User: The target is a BLUF domain-containing protein from Marinilabiliales, or one domain of it: MSKLIHIVYISISHRDLSEKELSDFLREIRAKNKKLNITGLLLYKDGSFIQVIEGEEETLQTLFKQVKNDSRHTNIIELLTEPITERSFPDWSMGFRVVETKDLEKIRGFSALMNEEHDSEVLPGIADQVLMLLNSFRHYT

The starting minibinder is: MDPEYLIIFFFLLFRFMMKVLKNSGGSPEDRKKLIKIFRIVFKAFFPYLKKNFKKNFKEEPDQ

A model of the two together, with the target as the first chain:
């Protein structure tokens, strides 16, 4: 019985991709994902991205080993890997979004999170954990 | 903050933290500790983030 998992990871880079490079990258990912029955999402900003991928465990672990061993200017940080009972994006070989300046306006509240001022639907216990993370980080700013 | 933008927030926060650590000369141990804490927080938020993903992403373009 095959086991579904998802893997979430970030790639951090200092080099942005041109529109053509990014388009070619996305086309390559989508073609490979279709062949391997992988689905997911990709969020891109200035040469860095976060990916959520879903698929059969053996397929995803093999792919992720290849991604981690790729020396092409990427720092791969795995955020989570866990079993899932069903796909969240079954029809998407790779959903895609580029972070734009207008998106930065939508996340206004960064300083409010620093000051524990929350008037949104953010979960209270998780908001406390985010604030602990930010407080641990203040030492370096 | 609208919940559909939380994944963008976490992504940008992580990128910012890594940039500041690089620029401040933070040690490899500091980097590992921050990543560990970030993973814990992100994992706790992820079920909530996942429920809101489709509002912010485009499907694969039709060809």
């Amino acid at each position: 019985m095959s086991k579904l998992i998802h893997i979430v990871y970030i790639s951090i880079s200092h080099r942005d991709l041109s529109e053509k490079e990014l388009s070619d990258f996305l086309r390559e990912i989508r073609a490979k994902n279709k062949k391997l029955n992988i689905t997911g999402l990709l969020l891109y900003k200035d040469g860095s991205f976060i990916q959520v991928i879903e698929g059969e465990e053996e397929t995803l672990q093999t792919l992720f080993k290849q991604v981690k061993n790729d020396s092409r200017h990427t720092n791969i940080i795995e955020l989570l890997t866990e079993p899932i009972t069903e796909r969240s994006f079954p029809d998407w070989s790779m959903g895609f979004r580029v972070v734009e300046t207008k998106d930065l306006e939508k996340i206004r509240g960064f300083s409010a999170l620093m000051n524990e001022e929350h008037d949104s639907e953010v979960l209270p216990g998780i908001a406390d954990q985010v604030l602990m993370l930010l407080n641990s980080f203040r030492h370096y700013t | 903050m609208d919940p559909e933008y939380l994944i963008i927030f976490f992504f940008l926060l992580f990128r910012f933290m890594m940039k500041v650590l690089k620029n401040s000369g933070g040690s490899p141990e500091d980097r590992k500790k921050l990543i560990k804490i970030f993973r814990i927080v992100f994992k706790a938020f992820f079920p909530y983030l996942k429920k809101n993903f489709k509002k912010n992403f485009k499907e694969e373009p039709d060809q």

Where does it sit?

Advisor: Its two helices lie against the target's strands, around Leu43, Ile50 and Leu80, and against target helices bearing Ile107 and Phe137. All structures and outcomes here are computed predictions, untested by experiment. Each trial mutates the current lead, initially the starting binder.

User: Do Phe11Leu, Arg15His, Arg31Gln and Val41Thr undermine what the binder already does well?

Advisor: Yes, the predictions say so. In the first helix, Leu11 keeps most of phenylalanine's contacts but trades target Ile10 for Val99, and His15 adds a hydrogen bond to target Ser48. Gln31 and Thr41 do little. These contacts don't explain the decline.

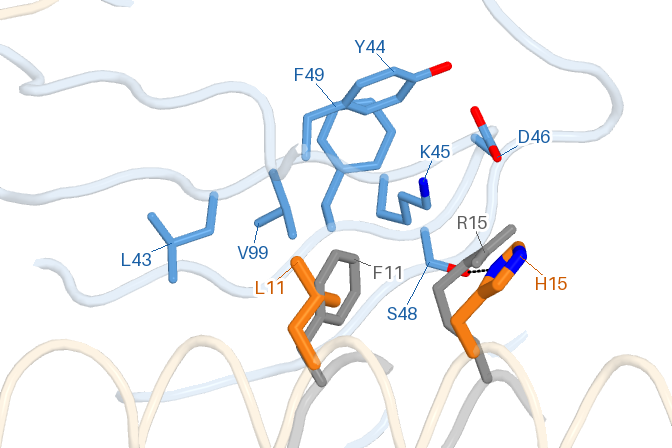
Phe11Leu and Arg15His near target Leu43 and Ser48, with old side chains gray, new ones orange and target residues blue. Only one of the repeated predictions is pictured each time, with dashes for its possible hydrogen bonds; some don't hold up in repeat predictions, and the text doesn't count them.

User: How do Leu12Pro, Phe53Leu and Pro61Glu affect binding?

Advisor: Decline, as modelled. Pro12 loses target Lys45 and Val99, Leu53 loses target Val52, and the binder shifts. Proline lacks the backbone hydrogen a helix needs, so it may distort the first helix.

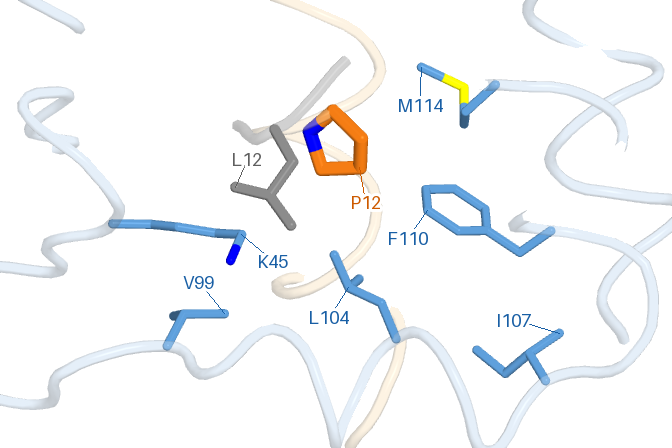
Leu12Pro with target Lys45, Val99 and Leu104.

User: With Arg15Lys, Lys50Leu and Glu59Gln, does the binder become less sticky?

Advisor: No, it is predicted to be stickier, and becomes the current lead. In a shifted pose, Lys15 hydrogen-bonds to the target's Asp46 backbone, whereas arginine rested against Lys45. Leu50, in the second helix, adds target Phe89, a fitting nonpolar partner, while Gln59 leaves target Trp92. Either gain could contribute.

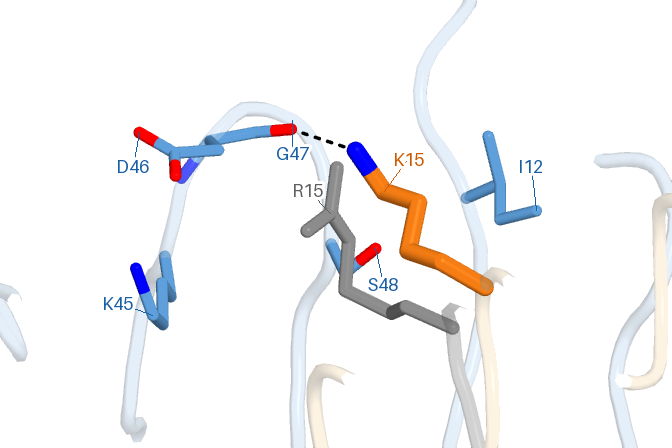
Arg15Lys with target Lys45 and Asp46.

User: Do Phe9Leu, Phe11Trp, Phe14Met and Lys54Arg undermine the current lead?

Advisor: Yes, severely in the model. Leu9 exchanges target Phe110 for Ile107, Trp11 loses target Phe49, and Met14 loses target Ile12 and Ile77. The binder shifts and Lys15's hydrogen bond breaks. Reshaping so much of the first helix's aromatic face probably spoils its fit.

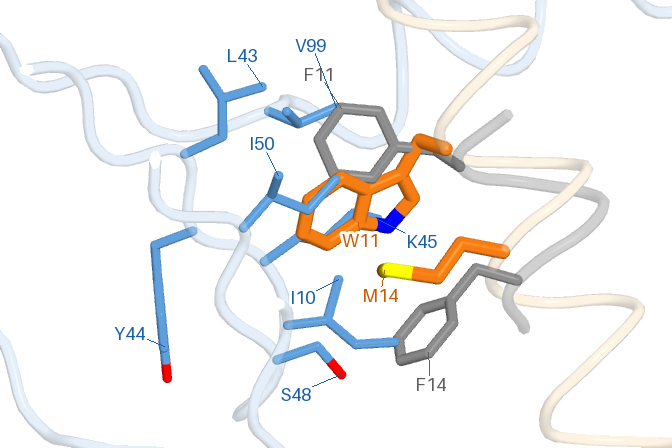
Phe11Trp and Phe14Met near target Ile10 and Ile50, with the old binder laid onto the new pose.

User: What verdict describes Phe11Met, Phe46Arg and Phe57Leu?

Advisor: Decline, predicted to be large. Phe46 lay against target His6, Val8, Val52 and Leu80; arginine keeps only Leu80 and forms a salt bridge with Glu82, probably poor compensation for vacating a greasy patch. Met11 and Leu57 also shed contacts as the binder shifts.

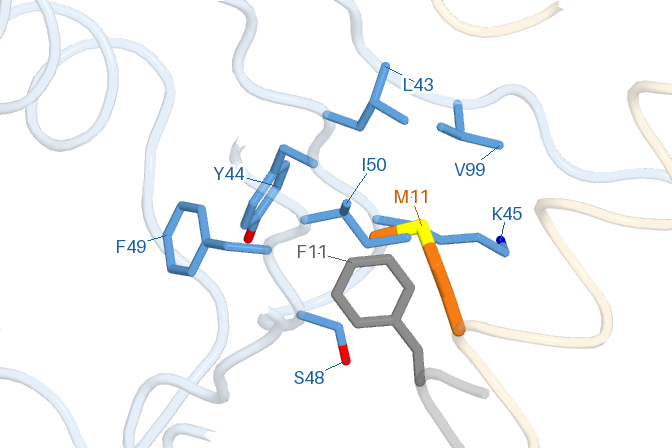
Phe11Met with target Leu43, Phe49 and Ile50.

User: Do Tyr5Asp, Phe9Leu, Ile37Thr and Phe46Asn make it less sticky?

Advisor: Yes, far less, by prediction. Asp5 pairs with target Lys106 and Leu9 retains target Phe110, but small, polar Asn46 only grazes the patch phenylalanine covered. That is a plausible cause, though not isolated.

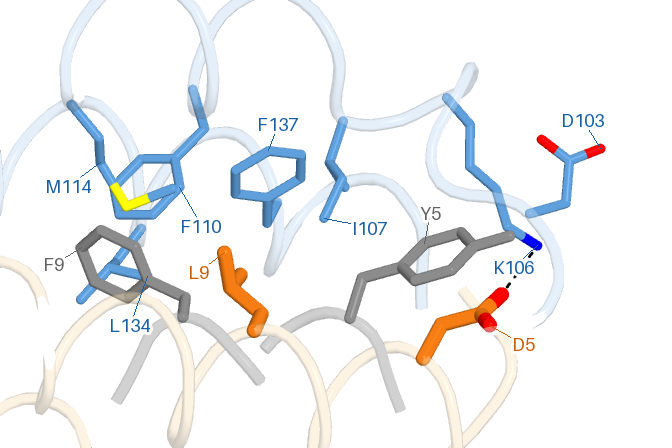
Phe9Leu and Tyr5Asp with target Lys106 and Phe110.

User: Do Tyr5Glu, Phe57Leu and Pro61Asn undermine the current lead?

Advisor: No, the variant is expected to keep pace, without replacing it. Glu5 gives up tyrosine's packing against target Lys106 and Ile107. Leu57 loses a backbone hydrogen bond but still touches target Leu41, Phe89 and Trp92, and Asn61 meets Trp92 too. Neither ring appears indispensable.

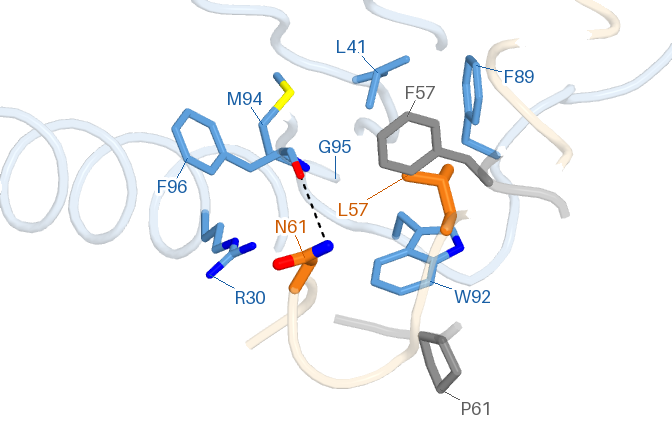
Phe57Leu and Pro61Asn with target Leu41, Phe89 and Trp92.

User: Sum up Met1Phe, Arg39Thr, Lys43Arg and Lys54Trp.

Advisor: Decline, computationally. Trp54 reaches target Leu41, Ile50 and Phe89, but the binder's Phe53 loses Phe89, suggesting competition for space. Thr39 also drops arginine's hydrogen bond to the target's Glu78 backbone. More contact at one position need not help the whole.

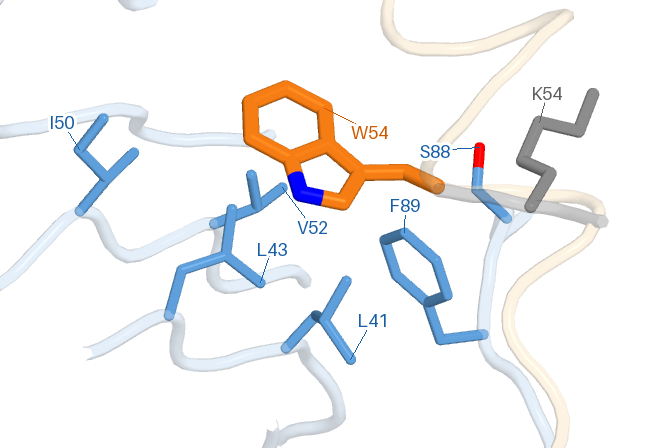
Lys54Trp with target Leu41, Ile50 and Phe89.

User: Is the binder less sticky with Lys15Arg, Ile37Val and Leu50Met?

Advisor: Yes, in the predictions. Arg15 replaces the backbone hydrogen bond with a salt bridge to target Asp46, Met50 loses target Phe89, and the pose shifts. Undoing earlier changes at 15 and 50 supports their joint value, although Val37, now touching target Ile126, clouds the comparison.

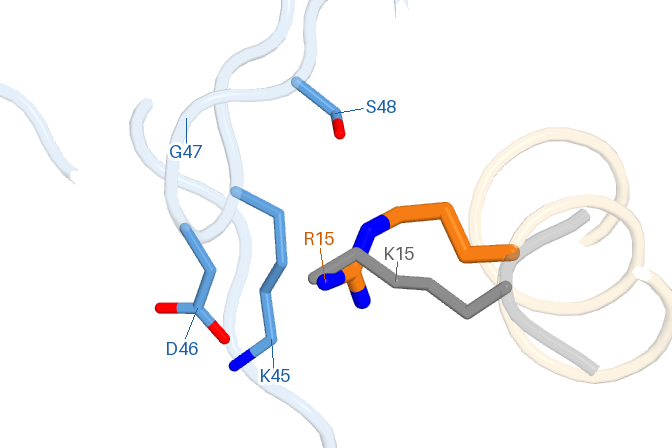
Lys15Arg with target Lys45, Asp46 and Ser48.

User: Do Leu6Arg, Met18Phe and Val41Leu undermine the current lead?

Advisor: Yes, the modelled loss is large. Phe18 keeps methionine's partners, target Ile12 and Asn75, while Arg6 gains target Phe137 and Leu41 gains target Leu134. Binder contacts with target Ile50 and Ile77 slip elsewhere, but the cause remains unclear.

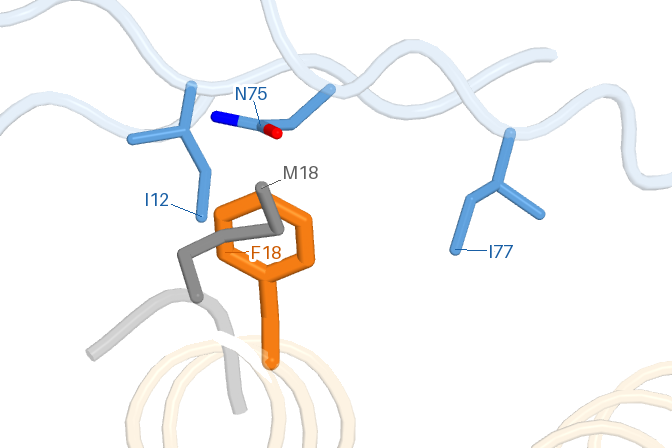
Met18Phe with target Ile12, Asn75 and Ile77.

User: Give a verdict on Phe46Gln, Asn56Ser and Phe57Leu.

Advisor: Decline, the model suggests. Gln46 hydrogen-bonds to target Glu82 and Ser56 to target Arg97, but position 46 again abandons target His6, Val8 and Val52. Since Leu57 was tolerated before, that lost packing is the likelier cause.

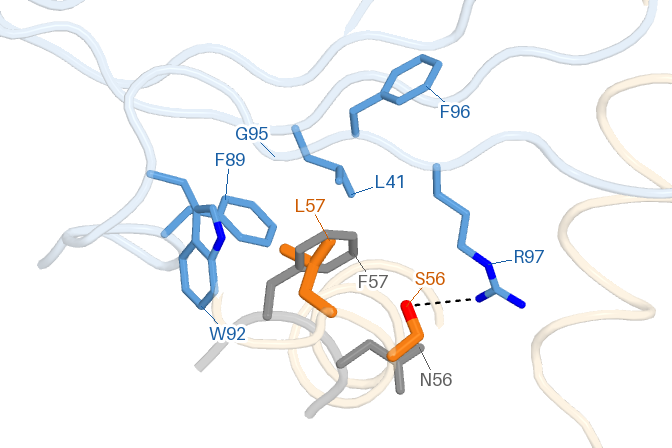
Phe57Leu and Asn56Ser with target Trp92 and Arg97.

User: Do Phe9Ile, Met18Val, Leu34Arg and Phe57Leu reduce stickiness?

Advisor: Yes, predicted binding falls steeply. Ile9 moves from target Phe110 to Ile126 and Val130, and Val18 from target Ile12 and Asn75 to Ser48. Both branch near the backbone, which helices tolerate less well, and that may help unseat the first helix despite Arg34's new hydrogen bond to target Tyr140.

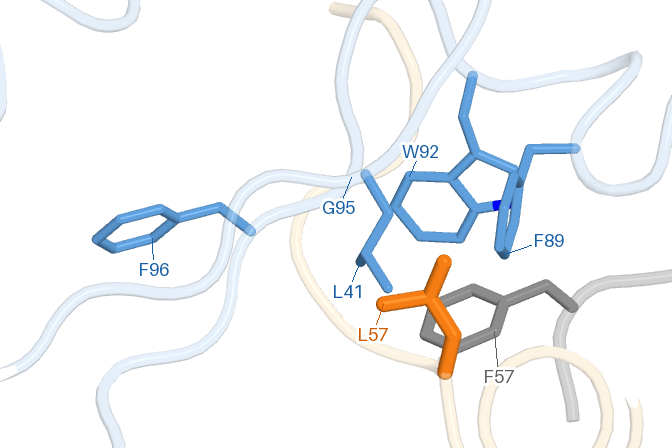
Phe57Leu near target Leu41 and Trp92, with the old binder laid onto the new pose.

User: Do Phe11Met, Arg39Met, Phe45Tyr and Lys58Asn undermine the current lead?

Advisor: No, this trial keeps pace in the model, and the lead stays. Flexible Met11 preserves most of phenylalanine's packing. Met39 still touches target Ile77 and Leu79 but loses its hydrogen bond, while Tyr45 gains one to the target's Phe137 backbone, perhaps balancing it.

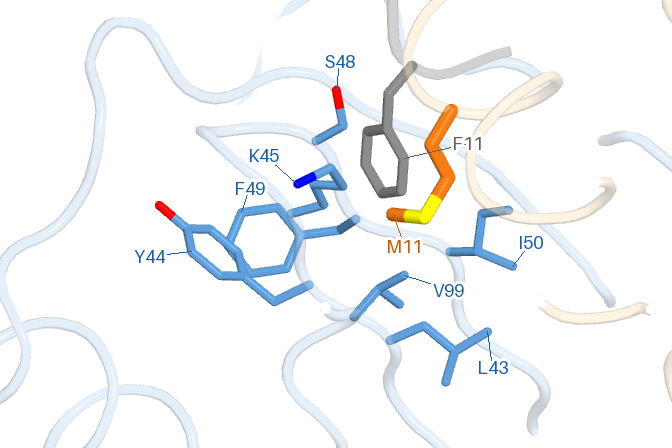
Phe11Met with target Tyr44, Phe49 and Ile50.

User: What is the result of Leu6His, Ile7Ala, Ala44His and Phe53Gly?

Advisor: Decline, predicted to be severe, with no reliable placement of the binder. Ile7 and Phe53 both leaned on target Leu43. Shrinking them presumably removes that packing, and glycine may loosen the second helix.

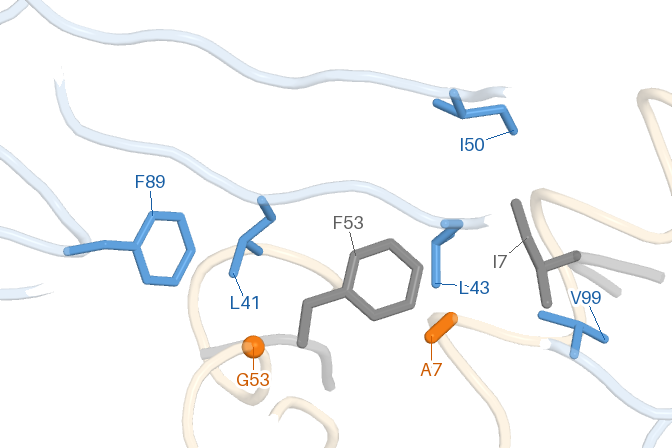
Phe53Gly and Ile7Ala with target Leu41, Leu43 and Ile50.

User: Does the binder lose stickiness with Phe11Trp, Phe16His and Phe46Met?

Advisor: Yes, a great deal, as computed. Trp11 keeps broad contact and His16 finds target Met114, but the binder shifts and Lys15's hydrogen bond breaks, as with tryptophan before, suggesting excess bulk. Met46, though nonpolar, loses target His6 and Val52.

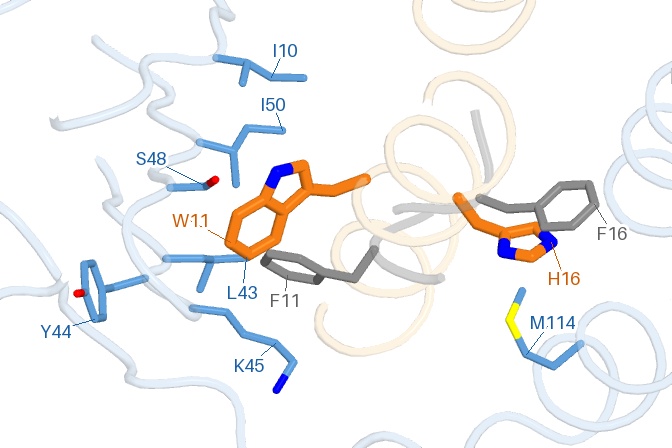
Phe11Trp and Phe16His near target Ile50 and Met114, with the old binder laid onto the new pose.

User: Do Glu4Met, Arg39Met and Lys43Met undermine the current lead?

Advisor: Yes, badly in the predictions, which yield no trustworthy pose. Methionine cannot maintain Glu4's salt bridge with target Arg97 or Arg39's hydrogen bond. Met39 was tolerated earlier, so suspicion falls on the other mutations or the combined loss of charges.

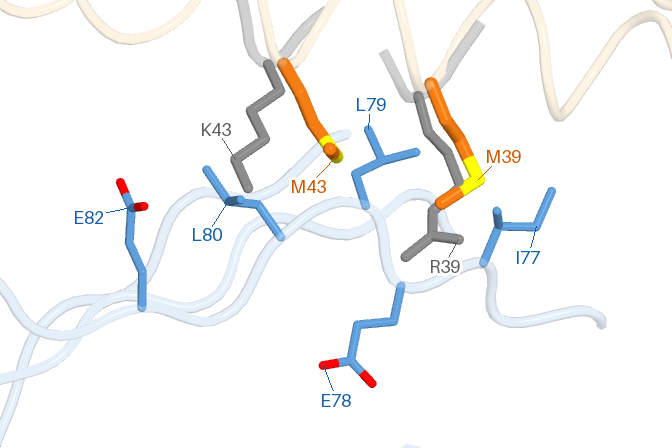
Arg39Met and Lys43Met with target Glu78, Leu79 and Leu80.

User: Describe Leu6Met, Phe9Ile, Asp30Asn and Arg39Glu.

Advisor: Decline, and a large one as modelled. Met6 reaches target Phe137, but Ile9 again leaves target Phe110. Glu39 loses the hydrogen bond and brings negative charge near target Glu78, which may repel it. Asn30 stays off the interface.

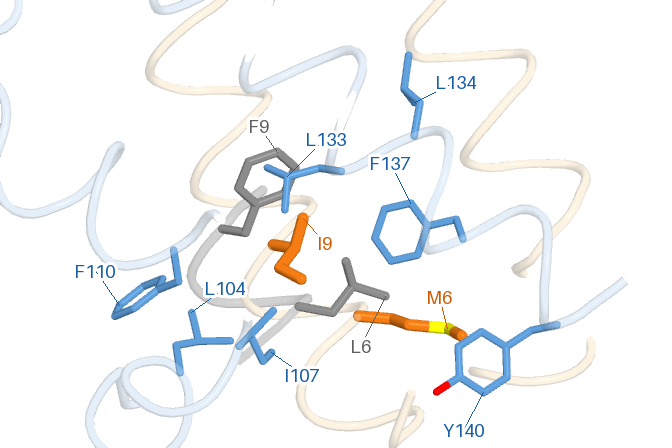
Phe9Ile and Leu6Met with target Phe110 and Phe137.

User: With Ile7Val, Phe11Met and Ala44Glu, is it less sticky?

Advisor: No, it is expected to be stickier, and becomes the current lead. Val7 trades target Ile50 for Val99, and Met11 keeps target Leu43, Phe49 and Ile50. Glu44 forms a salt bridge with target Arg138 where alanine had no lasting contact, a plausible but unisolated source of the gain.

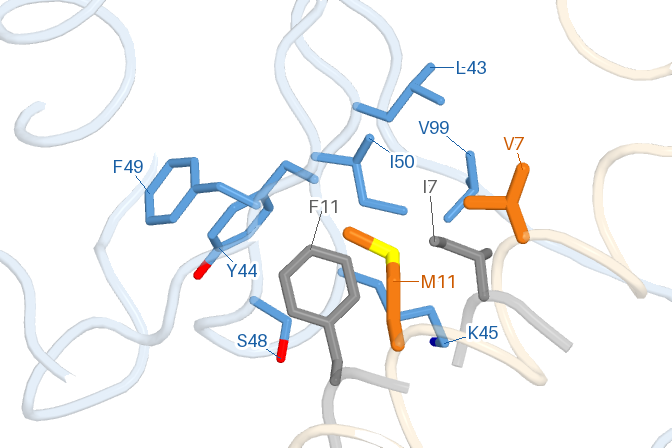
Phe11Met and Ile7Val with target Leu43, Ile50 and Val99.

User: Do Tyr5Glu, Val41Leu, Lys54Arg and Lys58Glu undermine the current lead?

Advisor: No, they are predicted to build on it, and are kept. Glu5 exchanges ring packing for a salt bridge with target Lys106 and a hydrogen bond to Thr101, despite nearby Asp103. Arg54 pairs with target Glu86, Leu41 adds target Leu134, and Glu58 makes no lasting contact. Glu5, Leu41 and Arg54 each appeared in earlier trials without a gain, so context seems to matter.

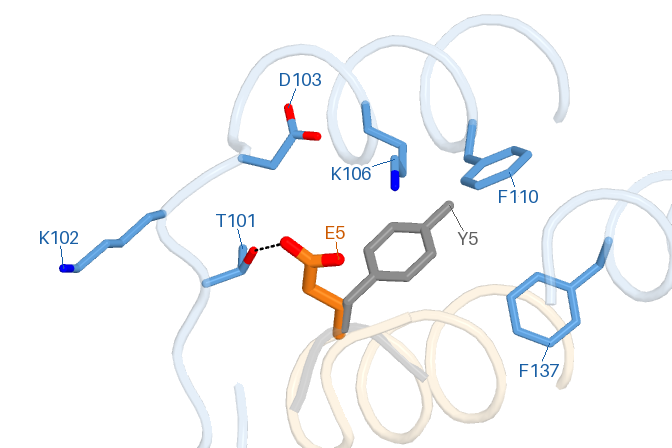
Tyr5Glu with target Thr101, Asp103 and Lys106.

User: Which design comes out best?

Advisor: That last one, confidently placed and predicted to bind far better than the start: MDPEELVIFFMLLFKFMMKVLKNSGGSPEDRKKLIKIFRILFKEFFPYLLKNFRKNFEQEPDQ

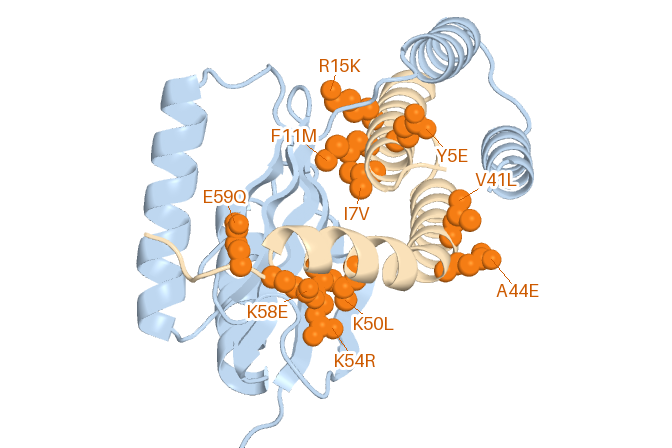
The final complex, with the target pale blue, the binder pale orange and side chains differing from the start as orange spheres.

User: What does this target want from a binder?

Advisor: The predictions favor a nonpolar core. Binder Phe46 covers target Val8, Val52 and Leu80, Phe53 meets target Leu41 and Leu43, and Phe9 meets target Phe110. Every trial replacing one of these rings fares worse, though always alongside other mutations. Position 11 accepts methionine or phenylalanine against target Ile50, and Leu50 suits target Phe89.

Around that core, they favor complementary charges: binder Glu4, Glu5, Glu44 and Arg54 opposite target Arg97, Lys106, Arg138 and Glu86, respectively. Binder Lys15 and Arg39 supply hydrogen bonds to the target's backbone.

They argue against polar side chains at binder position 46, tryptophan at 11, a negative charge at 39, and proline or glycine at helical positions that pack against the target.